The target is a zinc ribbon domain-containing protein from the Bacillus cereus group. The site is a stretch of loops bearing acidic side chains, exposed leucines and cysteines.

Target sequence: MQEDISLRLSSCMKCGNDDFSDIATHCKKCGTYLYNPCADSDNLCHHVNPPDAYYCELCGSETFLLLESAEQAQMDPADFVAMQLSGV

Starting binder, a helical minibinder of 89 residues: SLRRAERAIAELEAGVEKYAGSSPLMYAVAFNRVRRRFRGTPEGDILREVLREYLERAKSVSPEELHALQILYVEKAIRRLKERRRALQ

The predicted pose of the binder on its target:
């Protein structure tokens, strides 16, 4: 069963590609999953979160979106979120 | 060791105090920061098991109840860490 397409990212979190078919679950350019699951460090929570969420609404762990965004910014995830909230 | 258990308790209680009266999700965020920091230790194992129990209970509660459950499980985590500290003394 596919996830609800309303939860799919509008662009790939890794490479930015936004050209997806209606059935796509992975970016055709880099293979990255197009949904935003919980990135729980013990692999216990697999909840698929909204496409703009940095923290999992179910358990409060980081999401893959946060981890990827922070990695690309070369920042610790908590610092990245603080930066986003401050507008700098 | 006793010092690690004391550190885990202190960090978790500081997170709870920081977010008192704010979003219950931030309680869960604070819990997960401590759990990640202590991963691979007995304290981290305690927190992992609390998370497992929470996730199982979360399946059977309504969305309206979820925030209260998050608070209760963070408080449970603190109690279990204090029980461990007591056992080490």
């Amino acid at each position: 069963m596919q996830e609800d397409i309303s939860l799919r990212l509008s662009s790939c979190m890794k490479c930015g590609n936004d050209d997806f078919s209606d059935i796509a679950t992975h970016c055709k350019k880099c293979g990255t999953y197009l949904y935003n699951p919980c990135a729980d460090s013990d692999n216990l929570c697999h909840h698929v979160n909204p496409p703009d969420a940095y923290y999992c609404e179910l358990c409060g762990s980081e999401t893959f979106l946060l981890l990827e965004s922070a990695e690309q910014a070369q920042m610790d995830p908590a610092d990245f979120v603080a930066m986003q909230l401050s507008g700098v | 060791s006793l010092r690690r258990a004391e550190r885990a308790i202190a960090e978790l209680e500081a997170g709870v105090e920081k977010y008192a009266g704010s979003s219950p999700l931030m309680y869960a965020v604070a819990f997960n920061r401590v759990r990640r920091r202590f991963r691979g230790t007995p304290e981290g194992d305690i927190l992992r098991e609390v998370l497992r129990e929470y996730l199982e209970r979360a399946k059977s509660v309504s969305p309206e109840e979820l925030h209260a459950l998050q608070i209760l499980y963070v408080e449970k985590a603190i109690r279990r860490l204090k029980e461990r500290r007591r056992a080490l003394q």

All structures and binding effects here, however believable, are computed rather than measured. Each design is compared with the parent sequence, meaning the best so far.

Problem: Binder Arg36 forms a salt bridge with target Glu62, and binder Leu55 rests on target Leu44, Cys45 and Leu58. Verdict on Arg36Thr/Leu55Val?

Solution: Predicted to be detrimental. Thr36 only grazes target Ser41, Val55 keeps just Cys45, and binder Arg35 loses its hydrogen bond to target Ser61. Both replacements are probably too short, and threonine lacks the charge.

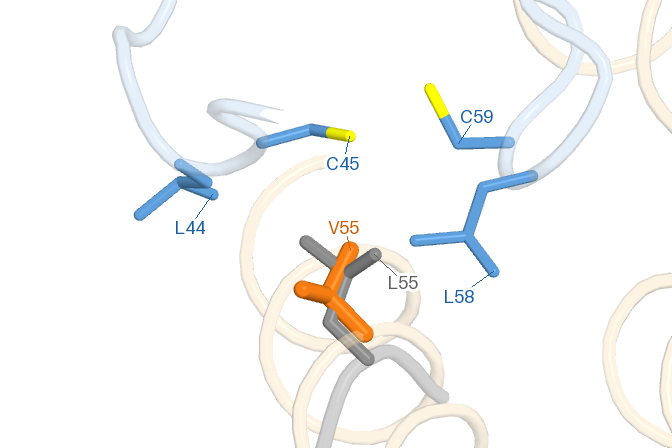
Leu55Val by target Leu44, Cys45, Leu58 and Cys59, with the old side chain gray, the new orange and the target blue. Dashes in these pictures mark polar contacts in a single prediction; the description keeps to bonds found in a majority of the models.

Problem: Binder Arg35 pairs with target Asp40 and Asp42 and hydrogen-bonds to Ser61. Binder Arg52 lies against target Leu44, and binder Tyr54 hydrogen-bonds to target Leu58's backbone. What happens to affinity with Arg35Ser/Arg52Leu/Tyr54Met?

Solution: Predicted affinity falls sharply, and no reliable complex emerges. Serine cannot balance the aspartates' charge and methionine has no hydroxyl, so either loss could contribute.

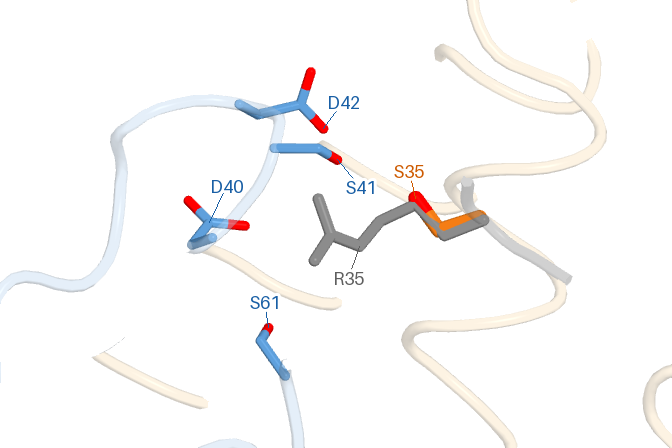
Arg35Ser overlaid on the parent pose, near target Asp40, Asp42 and Ser61.

Problem: Binder Arg4 makes no stable contact, Ala58 grazes target Leu58, and binder Gln70 hydrogen-bonds to that leucine's backbone. May I ask whether Arg4Thr/Ala58Val/Gln70Arg is bad news for binding?

Solution: No, it is predicted to be good news, and this becomes the parent sequence. Val58 settles against target Leu58, although binder Leu55 loses that contact. Arg70 hydrogen-bonds to target Glu57's backbone, while Thr4 stays clear. Valine's added bulk and arginine's reach may both help.

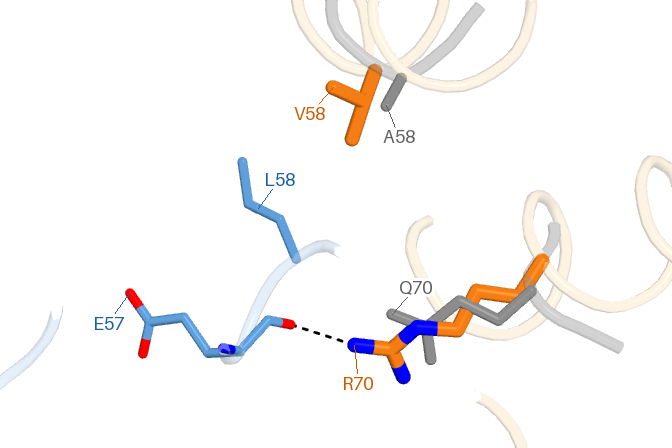
Gln70Arg and Ala58Val beside target Glu57 and Leu58.

Problem: Binder Asn32 sits against target Gly60 and Ser61, hydrogen-bonding to the serine, while binder Arg33 brushes target Ala78. If you don't mind my asking, does Asn32His/Arg33Ala reduce the binder's hold?

Solution: Yes, the modelled hold is reduced. Ala33 makes no contact. His32 still touches Gly60 and Ser61 but hydrogen-bonds to target Cys59's backbone instead. Binder Tyr54 shifts its packing from Leu58 to Cys59, and binder Val29 and Arg35 lose Gly60 and Ser61, respectively. The ring may crowd this turn.

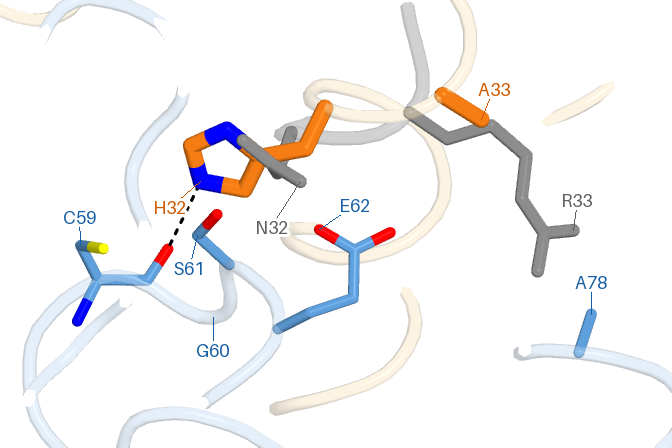
Asn32His and Arg33Ala with target Cys59, Gly60, Ser61, Glu62 and Ala78.

Problem: Binder Arg57 has no lasting contact, and binder Leu66 touches target Leu58. Verdict on Arg57Glu/Leu66Trp?

Solution: Beneficial in the prediction, so both edits carry forward. Position 57 stays off the target, while Trp66 spreads across target His47, Glu57 and Leu58. Binder Leu55 regains its packing on Leu58 as Tyr54 loses its own. The broad indole ring plausibly covers surface that leucine cannot reach.

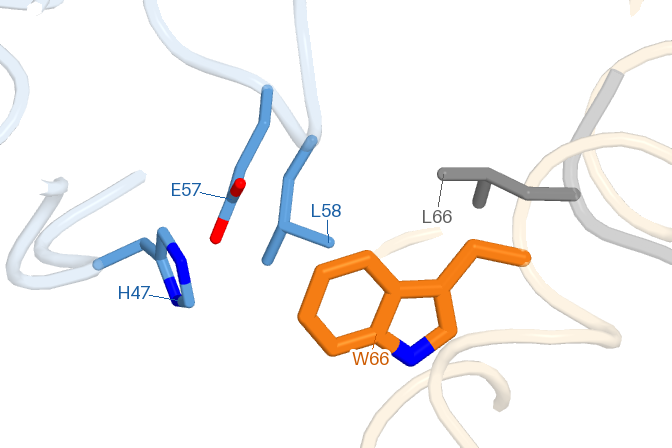
Leu66Trp beside target His47, Glu57 and Leu58.

Problem: Binder Val58 leans on target Leu58, and in this parent sequence Arg70 hydrogen-bonds to the backbone of target Glu57 and Leu58. What does Val58Ala/Arg70Ile do to affinity?

Solution: Computed affinity drops steeply. The binder shifts, neither new residue keeps a contact, and binder Leu25, Asn32 and Arg35 lose interactions too. Isoleucine's side chain cannot donate hydrogen bonds, which probably removes an anchor.

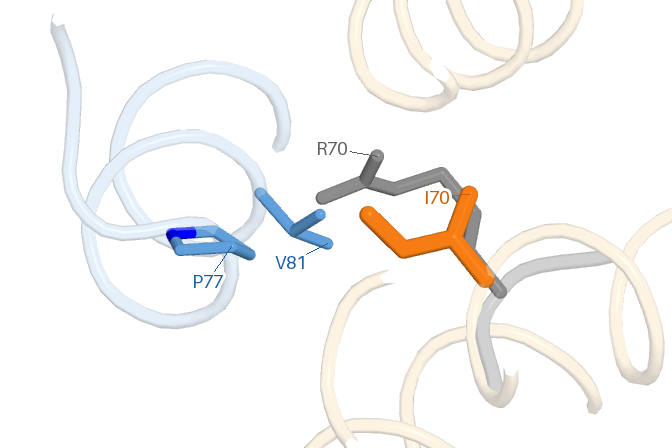
Arg70Ile near target Pro77 and Val81, with the old binder overlaid on the new pose.

Problem: Binder Arg36 pairs with target Glu62, and binder Arg70 bonds to the target backbone. I would like to ask, is Arg36Ser/Arg70Thr bad news for binding?

Solution: Yes, very bad news by prediction, with no dependable placement of the binder. Short, neutral hydroxyl side chains seem unable to replace arginine's reach and charge, though the two effects cannot be separated.

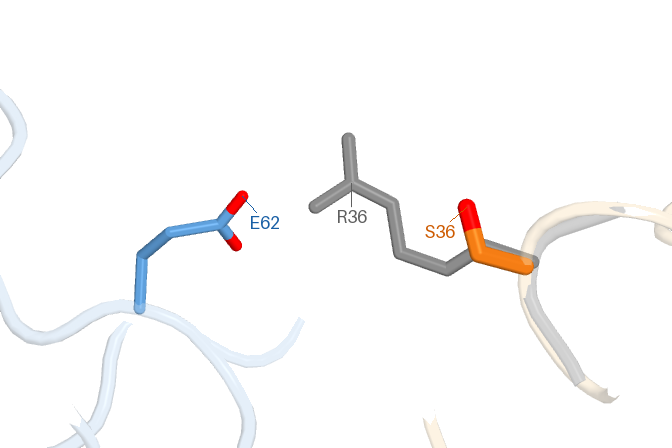
Arg36Ser overlaid on the parent pose, near target Glu62.

Problem: Binder Val58 and Trp66 both touch target Leu58, and the tryptophan also meets His47 and Glu57. Does Val58Ala/Trp66Leu loosen the binder's hold?

Solution: Yes, a looser hold is expected. Ala58 merely skims target Leu58, and Leu66 touches only that residue. Undoing these earlier edits together supports the idea that nonpolar bulk helps here.

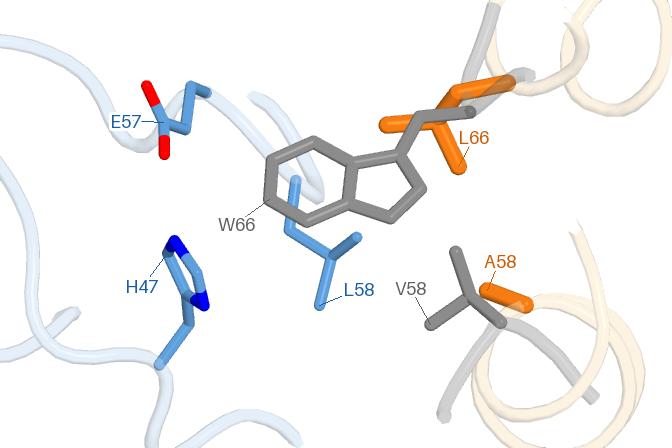
Trp66Leu and Val58Ala beside target His47, Glu57 and Leu58.

Problem: Binder Arg48 lies along target Asp42 and Leu44, and binder Leu51 also touches Leu44. Verdict on Arg48Lys/Leu51Met?

Solution: Neutral as modelled, and the parent sequence stays. Lys48 keeps only Asp42, while Met51 keeps Leu44 and adds target Cys59. Binder Arg35, Trp66 and Arg70 each give up an interaction. Preserving charge at 48 and nonpolar character at 51 may explain the tolerance.

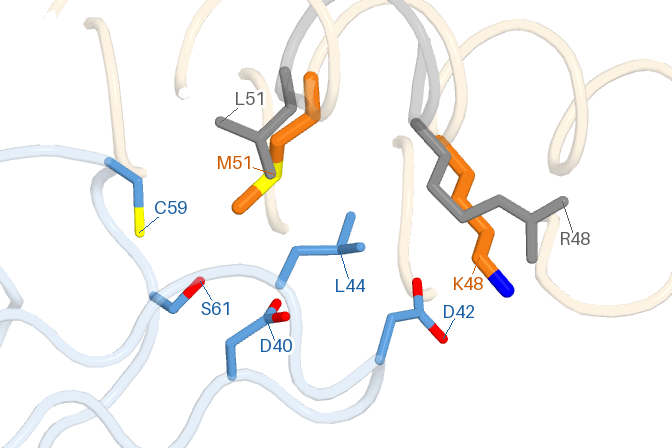
Leu51Met and Arg48Lys with target Asp40, Asp42, Leu44, Cys59 and Ser61.

Problem: Binder Glu6, Ala8 and Met26 have no persistent target contacts. What happens to affinity when Glu6Arg/Ala8Met/Met26Val is introduced?

Solution: Predicted affinity plunges, and the complex becomes uncertain. The contacts do not explain this. One possibility is that valine, a poorer helix former than methionine, unsettles the target-facing second helix.

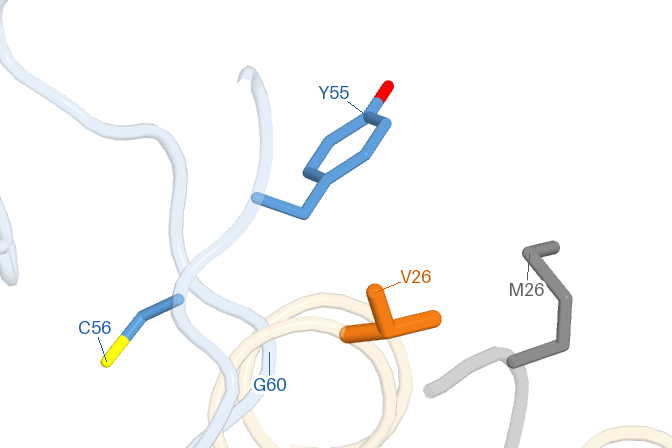
Met26Val overlaid on the parent pose, near target Tyr55, Cys56 and Gly60.

Problem: Binder Tyr54 and Arg70 hydrogen-bond to the target backbone, and binder Leu55 covers target Leu44, Cys45 and Leu58. Might I ask whether Tyr54Phe/Leu55Lys/Arg70Leu is bad news for binding?

Solution: Yes, the prediction is far worse and offers no trustworthy arrangement. Two side chains lose their hydrogen-bond donors, and a charge lands on a nonpolar patch. Any of these could be responsible.

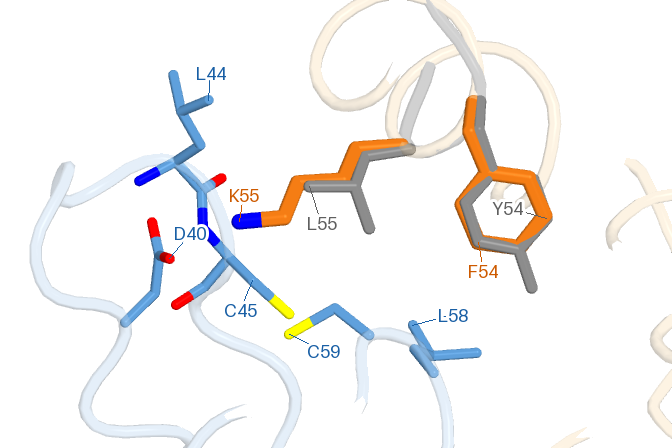
Leu55Lys and Tyr54Phe overlaid on the parent pose, near target Leu44, Cys45 and Leu58.

Problem: Binder Leu25 rests on target Tyr55, and binder Leu55 on target Leu44, Cys45 and Leu58. I hope you don't mind my asking, but does Leu25Gln/Leu55Asp weaken the hold?

Solution: Yes, the computed hold is much weaker, with no clear binding position. Both edits make oily contacts polar, and burying aspartate against an already acidic site is likely to be costly.

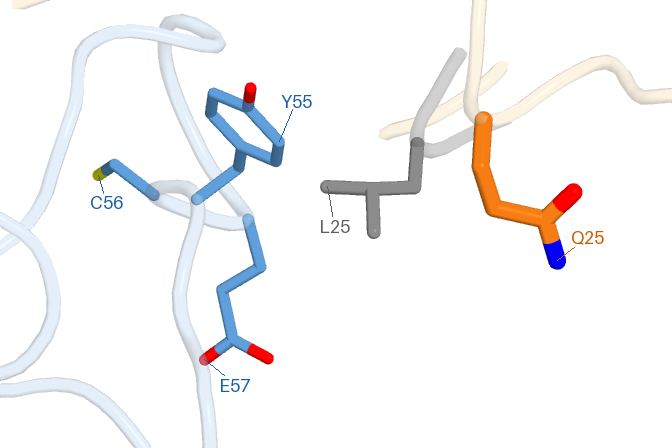
Leu25Gln overlaid on the parent pose, near target Tyr55, Cys56 and Glu57.

Problem: Binder Arg52 lies against target Leu44, and binder Tyr54 bonds to target Leu58's backbone. Verdict on Arg52Lys/Tyr54Phe?

Solution: Strongly detrimental in the model, which cannot place the binder with confidence. Phenylalanine keeps the ring but drops the hydroxyl, making the hydrogen bond a leading suspect. Lysine may also pack less well than arginine.

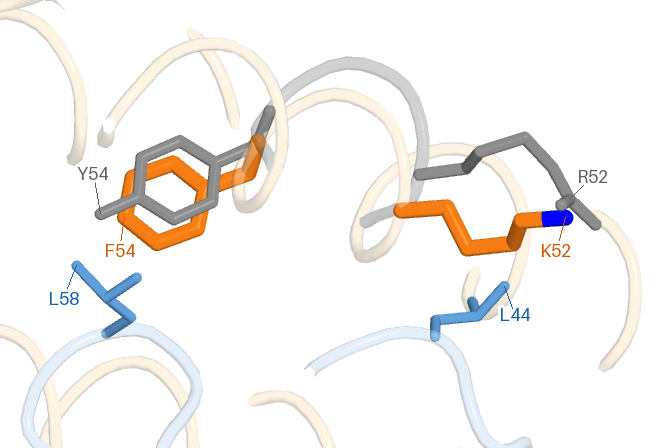
Arg52Lys and Tyr54Phe overlaid on the parent pose, near target Leu44 and Leu58.

Problem: Binder Phe31 and Arg37 make no stable target contact, while Trp66 spans target His47, Glu57 and Leu58. How does affinity respond to Phe31Leu/Arg37Glu/Trp66Leu?

Solution: It is predicted to fall a long way. None of the new residues engages the target, and binder Leu25 leaves target Tyr55. Trp66Leu appeared in a milder setback earlier, so the other edits may add harm, perhaps through the binder's fold or charge.

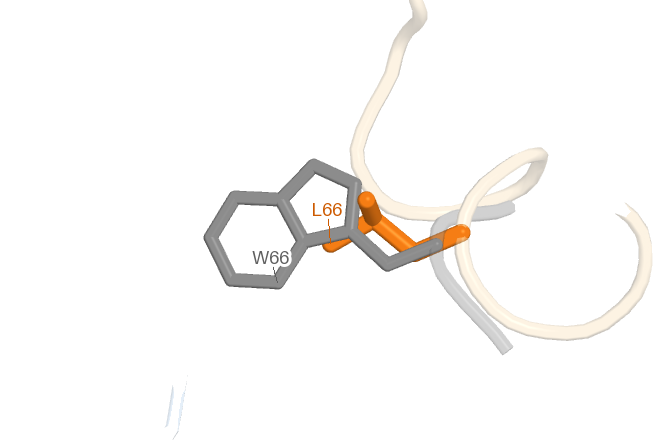
Trp66Leu, with the old binder overlaid on the new pose and no target residue close enough to draw.

Problem: Binder Arg52 touches target Leu44, binder Tyr54 bonds to target Leu58's backbone, and binder Leu55 meets both leucines and Cys45. Would you tell me whether Arg52His/Tyr54Trp/Leu55Val is bad news for binding?

Solution: Yes, it is expected to be very bad news. His52 keeps Leu44, but Val55 loses it, and Trp54 only brushes target Leu58 and Cys59. Binder Arg35 and Arg70 lose hydrogen bonds to Ser61 and Leu58, respectively. Tryptophan probably cannot put its donor where tyrosine's hydroxyl sits.

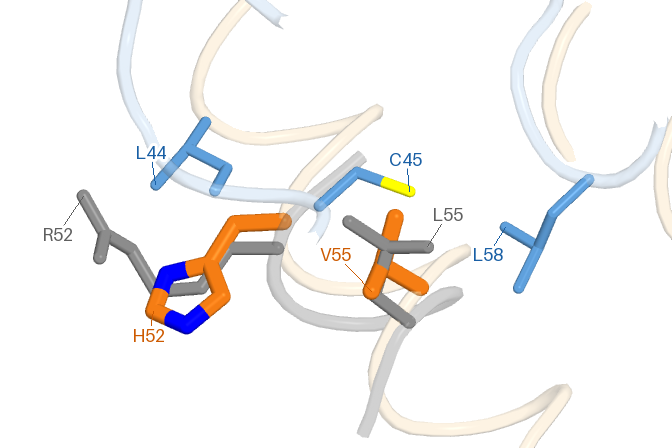
Leu55Val and Arg52His beside target Leu44, Cys45 and Leu58.

Problem: Binder Leu51 and Arg52 both press on target Leu44. If I may ask, does Leu51Ile/Arg52Phe reduce the hold?

Solution: Yes, the predicted hold is greatly reduced, and no convincing complex forms. Being nonpolar seems insufficient here. Isoleucine's branching or phenylalanine's rigid ring may fit poorly, and a positive charge near the acidic loop is gone.

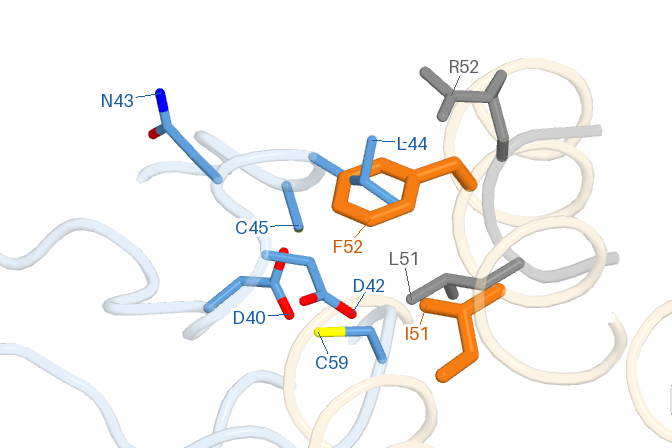
Arg52Phe and Leu51Ile overlaid on the parent pose, near target Asp40, Asp42 and Leu44.

Problem: Binder Glu6, Ala8 and Val50 all lack steady contact with the target. Verdict on Glu6Arg/Ala8Met/Val50Ala?

Solution: Predicted to be beneficial, giving a new parent sequence. The new residues also stay off the target, but binder Tyr54 regains packing on target Leu58 while binder Leu51 leaves Leu44. The gain looks indirect, perhaps from alanine's preference for helices. It also points to Met26Val as the likely trouble in the earlier design sharing Glu6Arg/Ala8Met.

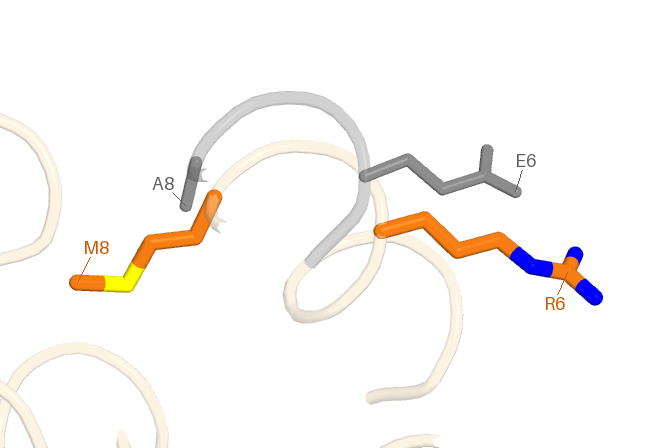
Glu6Arg and Ala8Met, with no target residue close enough to draw.

Problem: Binder Gly15, Glu75 and Ala87 have no regular target partners. What happens to affinity with Gly15Ala/Glu75Leu/Ala87Leu?

Solution: Modelled affinity falls, so these edits are dropped. The new side chains make no lasting target contact, yet binder Tyr54 loses its packing on target Leu58. The contacts give no clear cause.

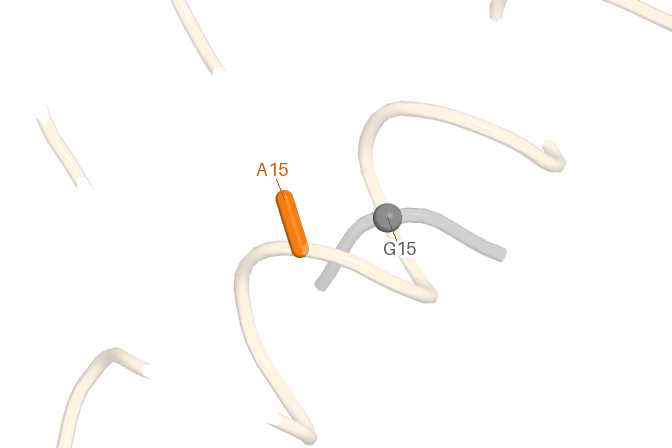
Gly15Ala, with no target residue close enough to draw.

The best design carries Arg4Thr/Glu6Arg/Ala8Met/Val50Ala/Arg57Glu/Ala58Val/Leu66Trp/Gln70Arg. It is predicted to bind far better than the start, with a confidently modelled interface.

Final sequence: SLRTARRMIAELEAGVEKYAGSSPLMYAVAFNRVRRRFRGTPEGDILREALREYLEEVKSVSPEEWHALRILYVEKAIRRLKERRRALQ

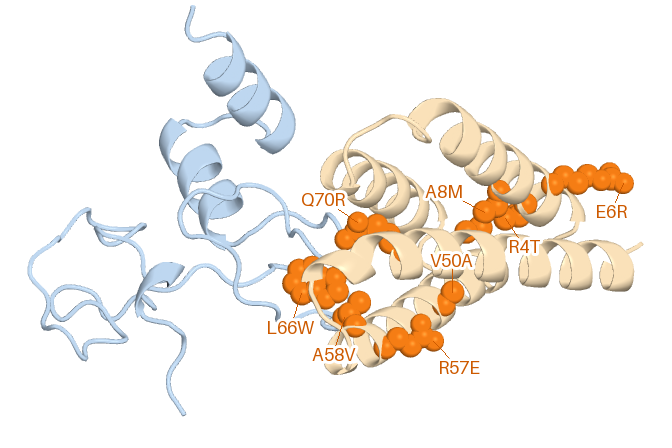
The final complex, with the target pale blue, the binder pale orange and side chains that differ from the start as orange spheres.

For this target, the predictions favor positive charge facing the acidic loops: binder Arg35 and Arg39 at target Asp42, Arg35 also at Asp40, and Arg36 at Glu62. They favor nonpolar cover around target Leu58 from binder Leu55, Val58 and Trp66, with Tyr54 and Arg70 donating hydrogen bonds to the backbone there. Binder Arg48, Arg52 and Leu55 enclose target Leu44, a compact Asn32 bonds to Ser61, and Leu25 and Val29 rest on target Tyr55.

Since edits come in groups, individual roles remain inferences. Still, the predictions argue against shortening the arginines at 35, 36 and 70, replacing Tyr54 or Arg52, putting charge at 55, or shrinking 58 and 66. Similar side chains appear tolerated at 48 and 51, while even positions that never touch the target, such as 26, call for care.